Changes to a minibinder against a bacterial PIN domain-containing protein

The target is a PIN domain-containing protein from bacteria, or possibly one domain of it: MNGLLLDTHTFLWSLIADEKLSEKAKVLISNPEIPVYVSSVTFWEISLKSALGKLTLSPHTPEDLPAIAEHTMGFLTLPLEVEEAARFYHLPILHKDPFDRMLIWQAISRRLTLVTKDCQFSAYTQYGLSMIW

The starting minibinder is: GLSVEEGRAALARTSDPRLREALERFIHAYEVYQEKLRDFEAAGSDKGSPRYQFAEFQAIVHYKGYQWKRRKAEALLAQ

A model of the two together, with the target as the first chain:
């Protein structure tokens, strides 16, 4: 295991509502031996949903979140690489949300464990997804 | 949990670089959180205003960040 990847909800909860995290997630995120990643895909999703009025961070701006993730929370930001993005078509379409699918693909590609409450993602364990809650 | 005073004392006693870094980050995060808390206390009482909401968000996220860094320092001290 190369570390944890937070899904978008888990990232947001770690910032403002960590009581919504399971105890297992909190223990793992707090483990100093395990790197914790937040994907550029998560920042893209937050920015898009904010622009659409579907996520309220007002008066805060989504562009502040990467610095908060790294400096305030001590997480690592994870870029979406060109070849990684180009290979995304190999992932079967078992889930409608493209942001979720891209996070799942990164978790598989990077051998990261996805921290997510969404049990619907378990459909991807047969394709190499490791997930925890 | 681990107080800042306990963290400073532990920092003075250890040469372990991982523990030192975790303690330094914890202590710094506490100081930043205290600054954001003071800003929020100064932001007035209008919960609908952008100024109040911004200061509240800053205080919340830095409180959570301070707690995450405290938990990491605690985990290393327990090893």
């Amino acid at each position: 295991m190369n570390g944890l990847l937070l899904d978008t909800h888990t990232f947001l909860w770690s910032l403002i509502a960590d009581e919504k995290l399971s105890e297992k997630a909190k223990v793992l995120i707090s483990n100093p031996e395990i790197p914790v990643y937040v994907s550029s895909v998560t920042f893209w999703e937050i920015s898009l949903k904010s622009a659409l009025g579907k996520l309220t961070l007002s008066p805060h701006t989504p562009e502040d979140l990467p610095a908060i993730a790294e400096h305030t929370m001590g997480f690592l930001t994870l870029p979406l690489e060109v070849e990684e993005a180009a290979r995304f078509y190999h992932l079967p379409i078992l889930h409608k949300d493209p942001f979720d699918r891209m996070l799942i693909w990164q978790a598989i590609s990077r051998r990261l464990t996805l921290v997510t409450k969404d049990c619907q993602f378990s459909a991807y364990t047969q394709y190499g997804l490791s997930m925890i809650w | 949990g681990l107080s800042v005073e306990e963290g400073r004392a532990a920092l003075a006693r250890t040469s372990d670089p991982r523990l030192r870094e975790a303690l330094e980050r914890f202590i710094h995060a506490y100081e930043v959180y205290q600054e954001k808390l003071r800003d929020f206390e100064a932001a007035g009482s209008d919960k609908g205003s952008p100024r109040y909401q911004f200061a509240e968000f800053q205080a919340i996220v830095h409180y959570k960040g301070y707690q995450w860094k405290r938990r990491k320092a605690e985990a290393l001290l327990a090893q």

All structures and shifts in binding described here are computed predictions, and none has been confirmed by measurement.

W68I+K72M yields a binder predicted to grip the target far less firmly than the parent sequence, here the starting design. In binder helix 3, Trp68 hydrogen-bonds to the target's Ser14 backbone and lies against Ser14, Leu21, Lys26 and Ile29. Isoleucine cannot donate that bond and reaches only target Ile29 and Phe75. Met72 adds contact with target Pro32, but binder Arg71 loses its salt bridge to target Asp18.

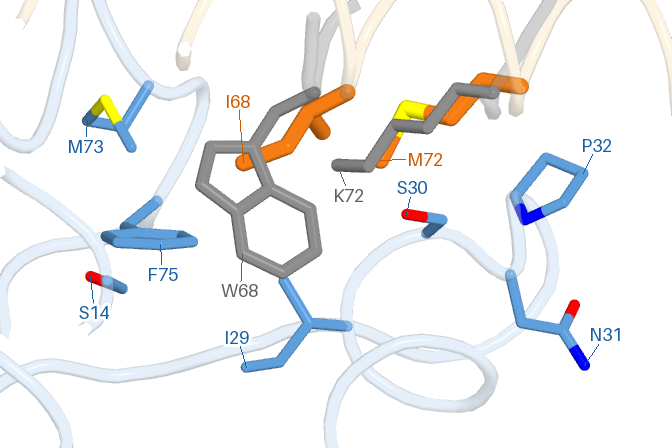
W68I+K72M near target Ser14, Ile29, Pro32 and Phe75, with old side chains gray, new ones orange and target residues blue. These views use one predicted model apiece and draw its polar contacts as dashes; a bond that most other predictions lack is treated as absent in the text.

On the matter of W68S, predicted binding suffers badly. The mutant cannot be placed reliably on the target. As a lone change, it suggests that the interface depends on the broad tryptophan ring, whose surface a small serine cannot replace.

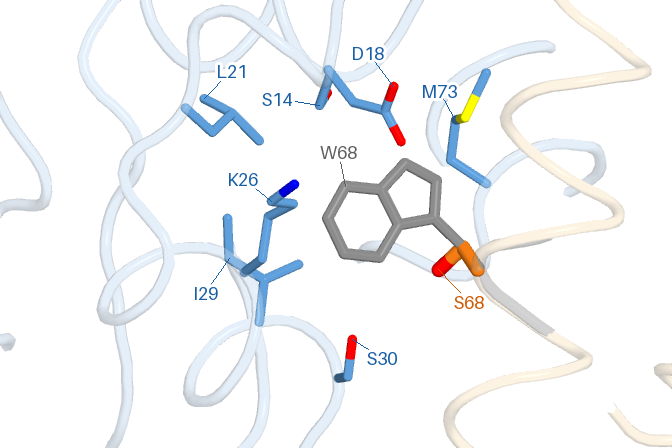
W68S laid onto the parent's pose, near target Ser14, Leu21, Lys26 and Ile29.

For Q53Y+F54W+K69A, all in helix 3, modelled binding is much lower. Tyr53 stays against target Pro59, while Trp54 keeps target His60 and trades Pro59 for Asp64. Ala69 gives up the lysine's hydrogen bonds to the target backbone at His71 and Thr72, a plausible cost that this mutant does not isolate.

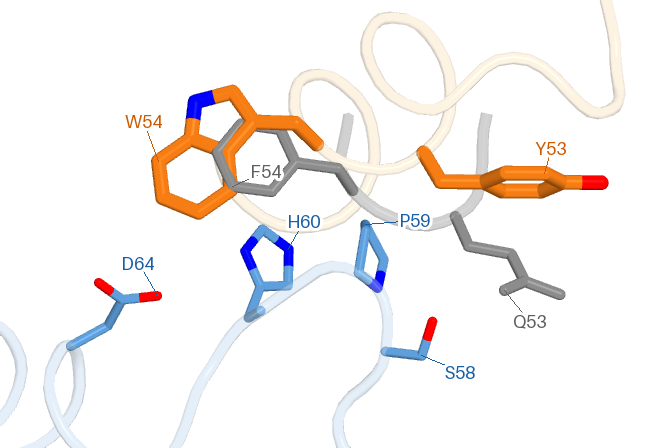
Q53Y+F54W beside target Pro59, His60 and Asp64.

After P50I+K64R+R71N, the expected affinity is much lower. Binder position 50 only grazes target Pro59 either way. Arg64 keeps the salt bridge to target Asp18 and adds Glu19 and Met73, but leaves Ile16. Asn71 exchanges its bridge to target Asp18 for a hydrogen bond to Ser30. These mixed trades do not explain so large a drop.

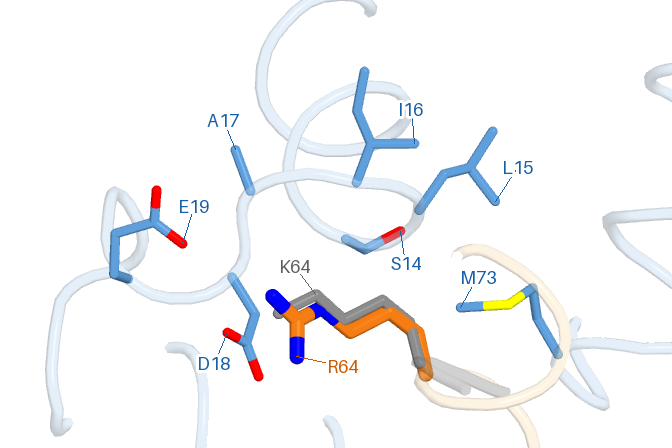
K64R among target Leu15, Ile16, Asp18, Glu19 and Met73.

With R18W+V61L, the binder's predicted hold loosens sharply, and no dependable complex emerges. In the parent sequence, Arg18 of helix 2 pairs with target Glu33, and Val61 of helix 3 touches target Leu15. Either the lost charge or the added bulk could be responsible.

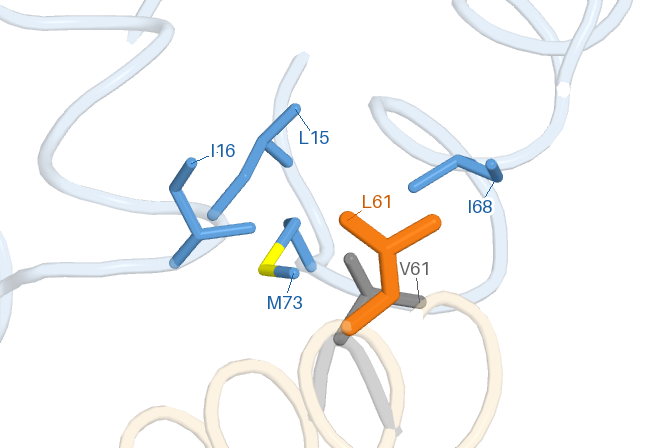
V61L laid onto the parent's pose, near target Leu15, Ile16 and Met73.

The binder carrying I60Y+W68T+K72L is predicted to underperform the parent sequence by a wide margin. Its placement is uncertain, so new contacts cannot be read. Ile60 had rested on target Ile16 and Lys72 on target Ser30, but W68S suggests that removing the tryptophan could be enough.

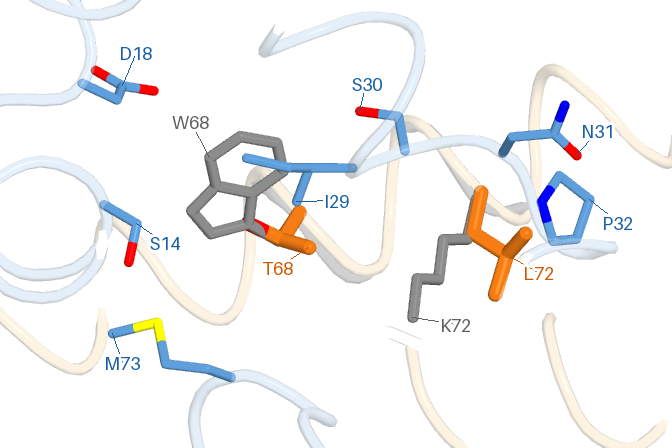
W68T+K72L laid onto the parent's pose, near target Ser14, Ile29, Ser30 and Pro32.

K36R+F54H yields a binder expected to grip about as firmly as the parent sequence, which is retained. Position 36, in helix 2, has no lasting target contact with either residue. His54 only brushes target Pro59 and His60, where phenylalanine sat closely, so that packing seems to contribute little.

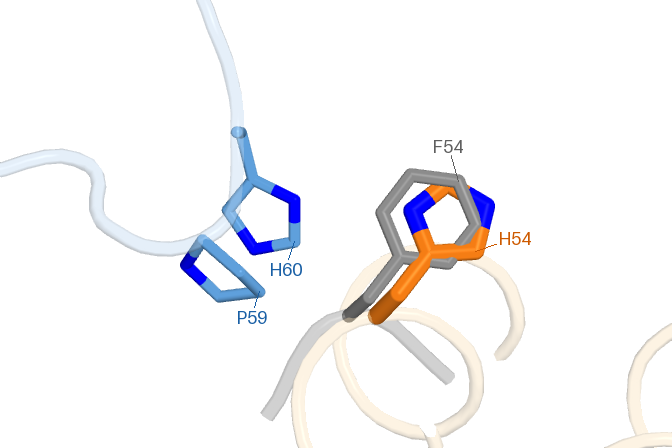
F54H beside target Pro59 and His60.

With F54N, predicted binding is essentially unaffected, and the change is not kept. Asn54 touches target Pro59 but no longer His60. An aromatic ring appears unnecessary here.

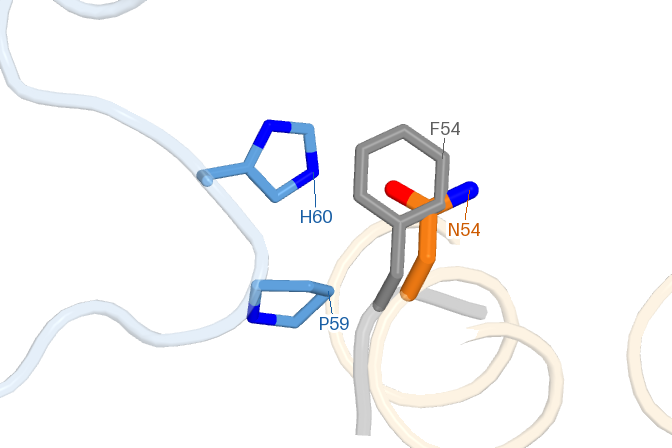
F54N beside target Pro59 and His60.

For K72Q, computed binding is lower. Both side chains lie against target Ser30, so the contacts do not explain the loss. The lysine's positive charge or longer reach may matter.

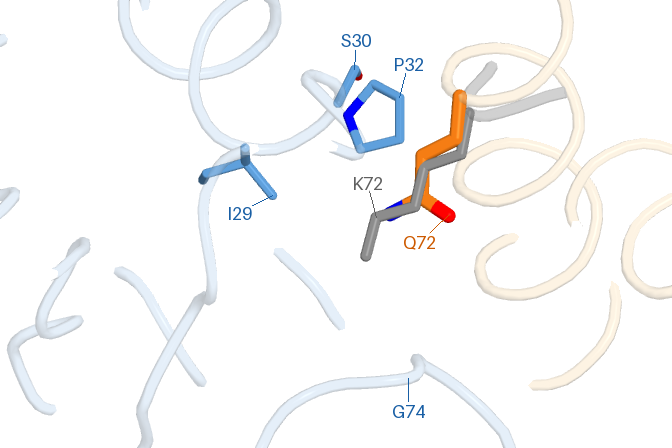
K72Q near target Ile29, Ser30, Pro32 and Gly74.

After Q53F+F54A+A75F, the predicted affinity is lower. Phe53 and Ala54 both meet target Pro59, and the Ala54 backbone hydrogen-bonds to target His60. Binder Phe75, late in helix 3, spreads from target Pro32 onto Asn31. However, binder Val61 leaves target Leu15 and binder Arg71 leaves target Ser30, so the new rings may unsettle the helix.

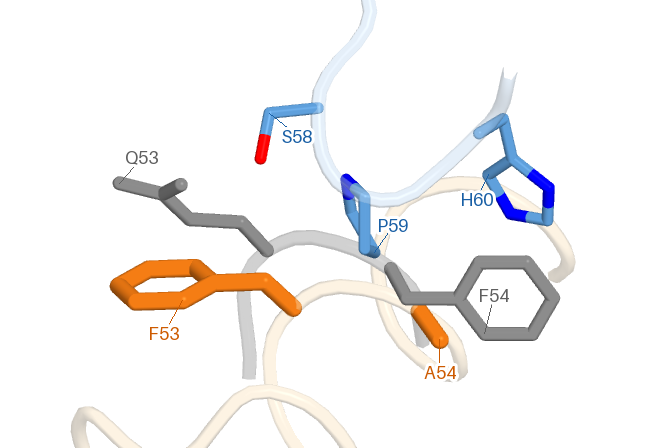
Q53F+F54A beside target Ser58, Pro59 and His60.

With G65L+L76I, the modelled hold loosens greatly, leaving no trustworthy bound arrangement. In helix 3, Gly65 sits just within reach of target Thr72 and Met73, and Leu76 rests on target Pro32. A leucine may not fit where glycine was, though the change at 76 could also contribute.

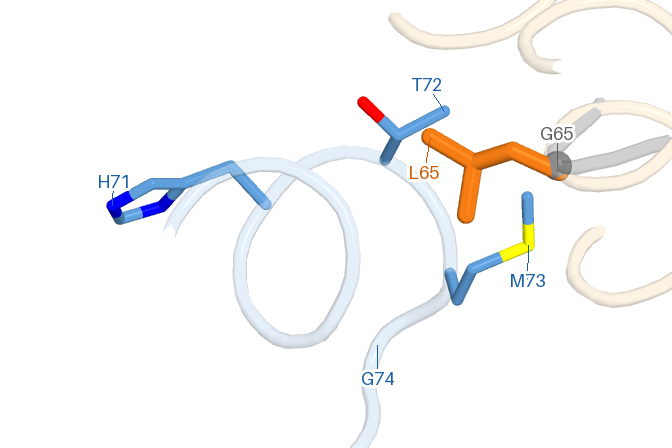
G65L laid onto the parent's pose, near target His71, Thr72 and Met73.

The binder carrying K64Q is predicted to outperform the parent sequence. Gln64 keeps the contacts with target Leu15, Ile16 and Asp18, adds Met73, and replaces the Asp18 salt bridge with a hydrogen bond. A neutral amide may suit this partly hydrophobic patch better than a charge. The gain comes although binder Val61 leaves target Leu15 and binder His62 loses its hydrogen bond to target Thr72. This mutant becomes the parent sequence.

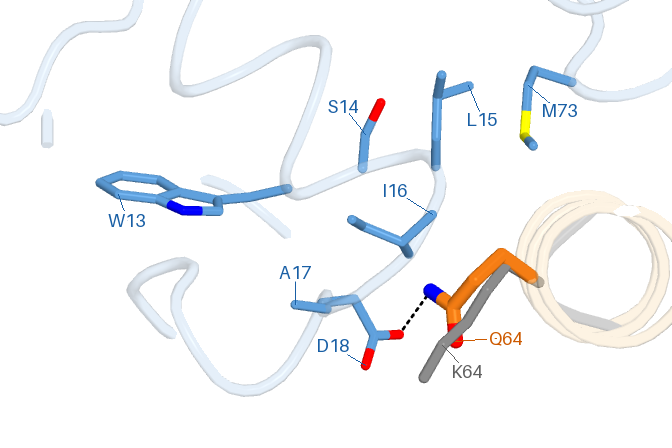
K64Q among target Leu15, Ile16, Asp18 and Met73.

W68H+K69G+R71K yields a binder predicted to grip far less firmly than the new parent, with no settled position on the target. It replaces the tryptophan ring, the lysine that bonds to the target backbone, and the arginine paired with target Asp18. Glycine may also weaken the helix, but these effects cannot be separated.

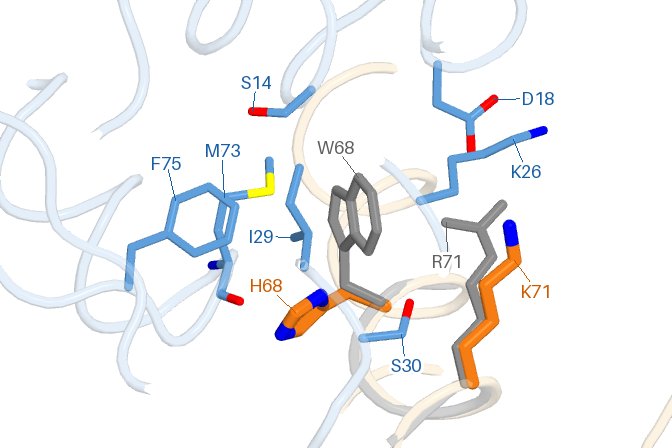
W68H+R71K laid onto the parent's pose, near target Ser14, Asp18, Ile29 and Ser30.

On the matter of A42G+W68R, computed binding suffers heavily. Position 42, in helix 2, makes no stable target contact before or after. Arg68 hydrogen-bonds to the target backbone at Ile29 and Met73 but abandons Ser14, Leu21 and Lys26. Binder Gln64 and Arg71 also lose their polar links to target Asp18. The new bonds apparently cannot replace the ring's packing.

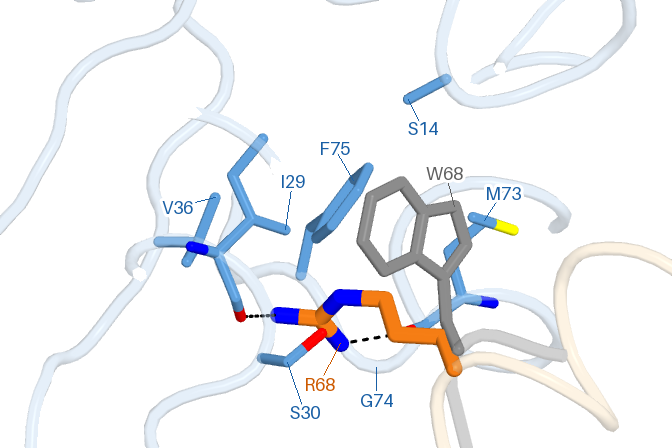
W68R among target Ser14, Ile29, Met73 and Phe75.

For R71N, predicted binding is about steady, and the parent sequence stays. Asn71 loses the salt bridge to target Asp18 but hydrogen-bonds to Ser30, seemingly an even trade. This points toward the other changes in P50I+K64R+R71N as the source of that drop, although the parent differed.

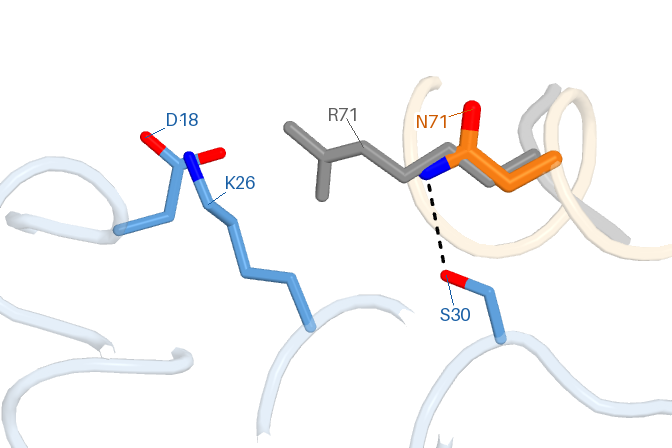
R71N near target Asp18, Lys26 and Ser30.

After K72R+A75V+Q79R, the expected affinity is higher. Arg72 stays against target Ser30 and adds hydrogen bonds to the backbone of Ile29 and Met73, which suits its branched, donor-rich tip. Val75 keeps the contact with target Pro32. In the binder's terminal loop, Arg79 forms a salt bridge with target Glu33, which glutamine hardly reached. All three changes are carried forward, their individual shares unknown.

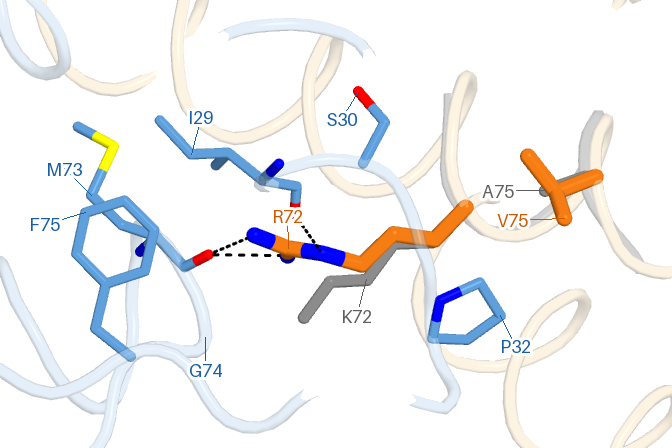
K72R+A75V near target Ile29, Ser30, Pro32 and Met73.

With Q64R+W68R+R79Q, the predicted hold loosens greatly. Arg64 pairs with target Asp18 and bonds to the Leu15 backbone, but Arg68 again misses target Ser14, Leu21 and Lys26. Target Glu33 loses its salt bridges to binder positions 79 and 18. The result matches the other tryptophan replacements, though the lost charge pairs may add to it.

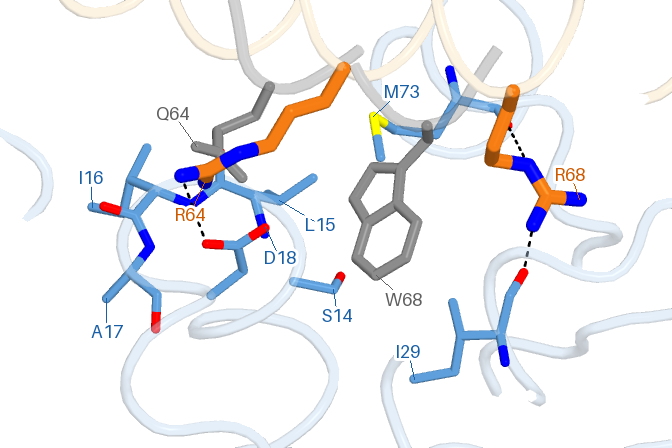
Q64R+W68R near target Ser14, Leu15, Asp18, Ile29 and Met73.

The binder carrying Q58E+Q67K, both in helix 3, is predicted to outperform the parent sequence. Glu58 stays against target His60 and adds a hydrogen bond to it. Lys67 forms a salt bridge with target Asp18, where glutamine had no persistent contact. Either new pairing could account for the gain, and both changes join the parent sequence.

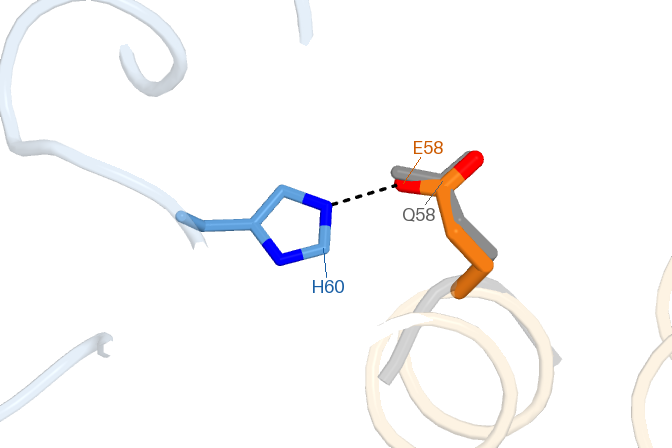
Q58E beside target His60.

F57S yields a binder predicted to grip less firmly than that parent. Phe57, in helix 3, lies against target Leu57 and His60. Serine instead touches target Pro59 and hydrogen-bonds to His60, while binder Phe54 leaves target His60 and binder Gln64 leaves target Ile16. The ring's hydrophobic bulk seems worth more than the new bond.

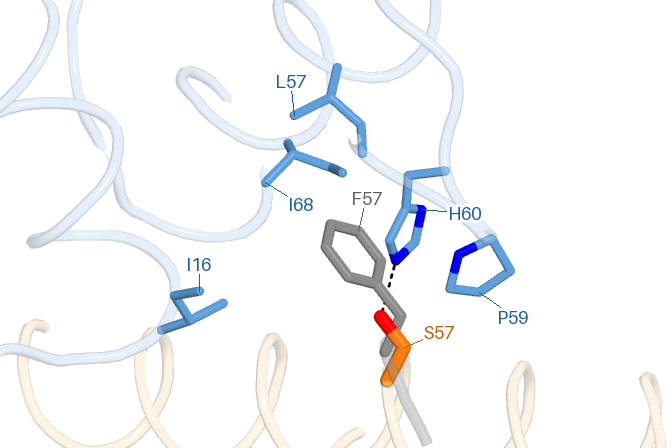
F57S near target Ile16, Leu57, Pro59 and His60.

The best design overall carries Q58E+K64Q+Q67K+K72R+A75V+Q79R and is predicted to bind far better than the start, with a confidently modelled interface: GLSVEEGRAALARTSDPRLREALERFIHAYEVYQEKLRDFEAAGSDKGSPRYQFAEFEAIVHYQGYKWKRRRAEVLLAR

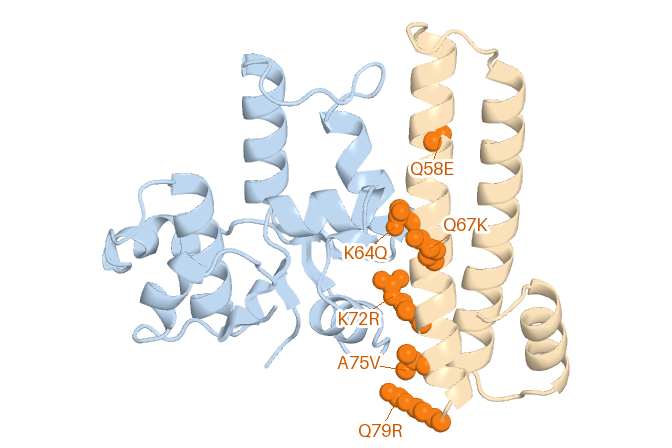
The final complex, with the target pale blue, the binder pale orange and side chains that differ from the start as orange spheres.

The predictions favor a binder that presents helix 3, with Trp68 against target Ser14, Leu21, Lys26 and Ile29, and Phe57 against target Leu57 and His60. They prefer neutral glutamine at binder position 64, beside target Leu15, Ile16 and Met73, and a long, positive side chain at 72. They also favor, though only as grouped changes, Glu58 and Lys67 facing target His60 and Asp18, and Val75 and Arg79 facing target Pro32 and Glu33. Binder position 54 tolerates histidine or asparagine, and 71 tolerates asparagine.

Above all, the predictions argue against replacing Trp68, since every mutant lacking it fares far worse. They also disfavor serine at 57 and glutamine at 72. On weaker evidence from combined changes, they favor keeping binder Arg18, Val61 and Lys69 and avoiding bulk at Gly65.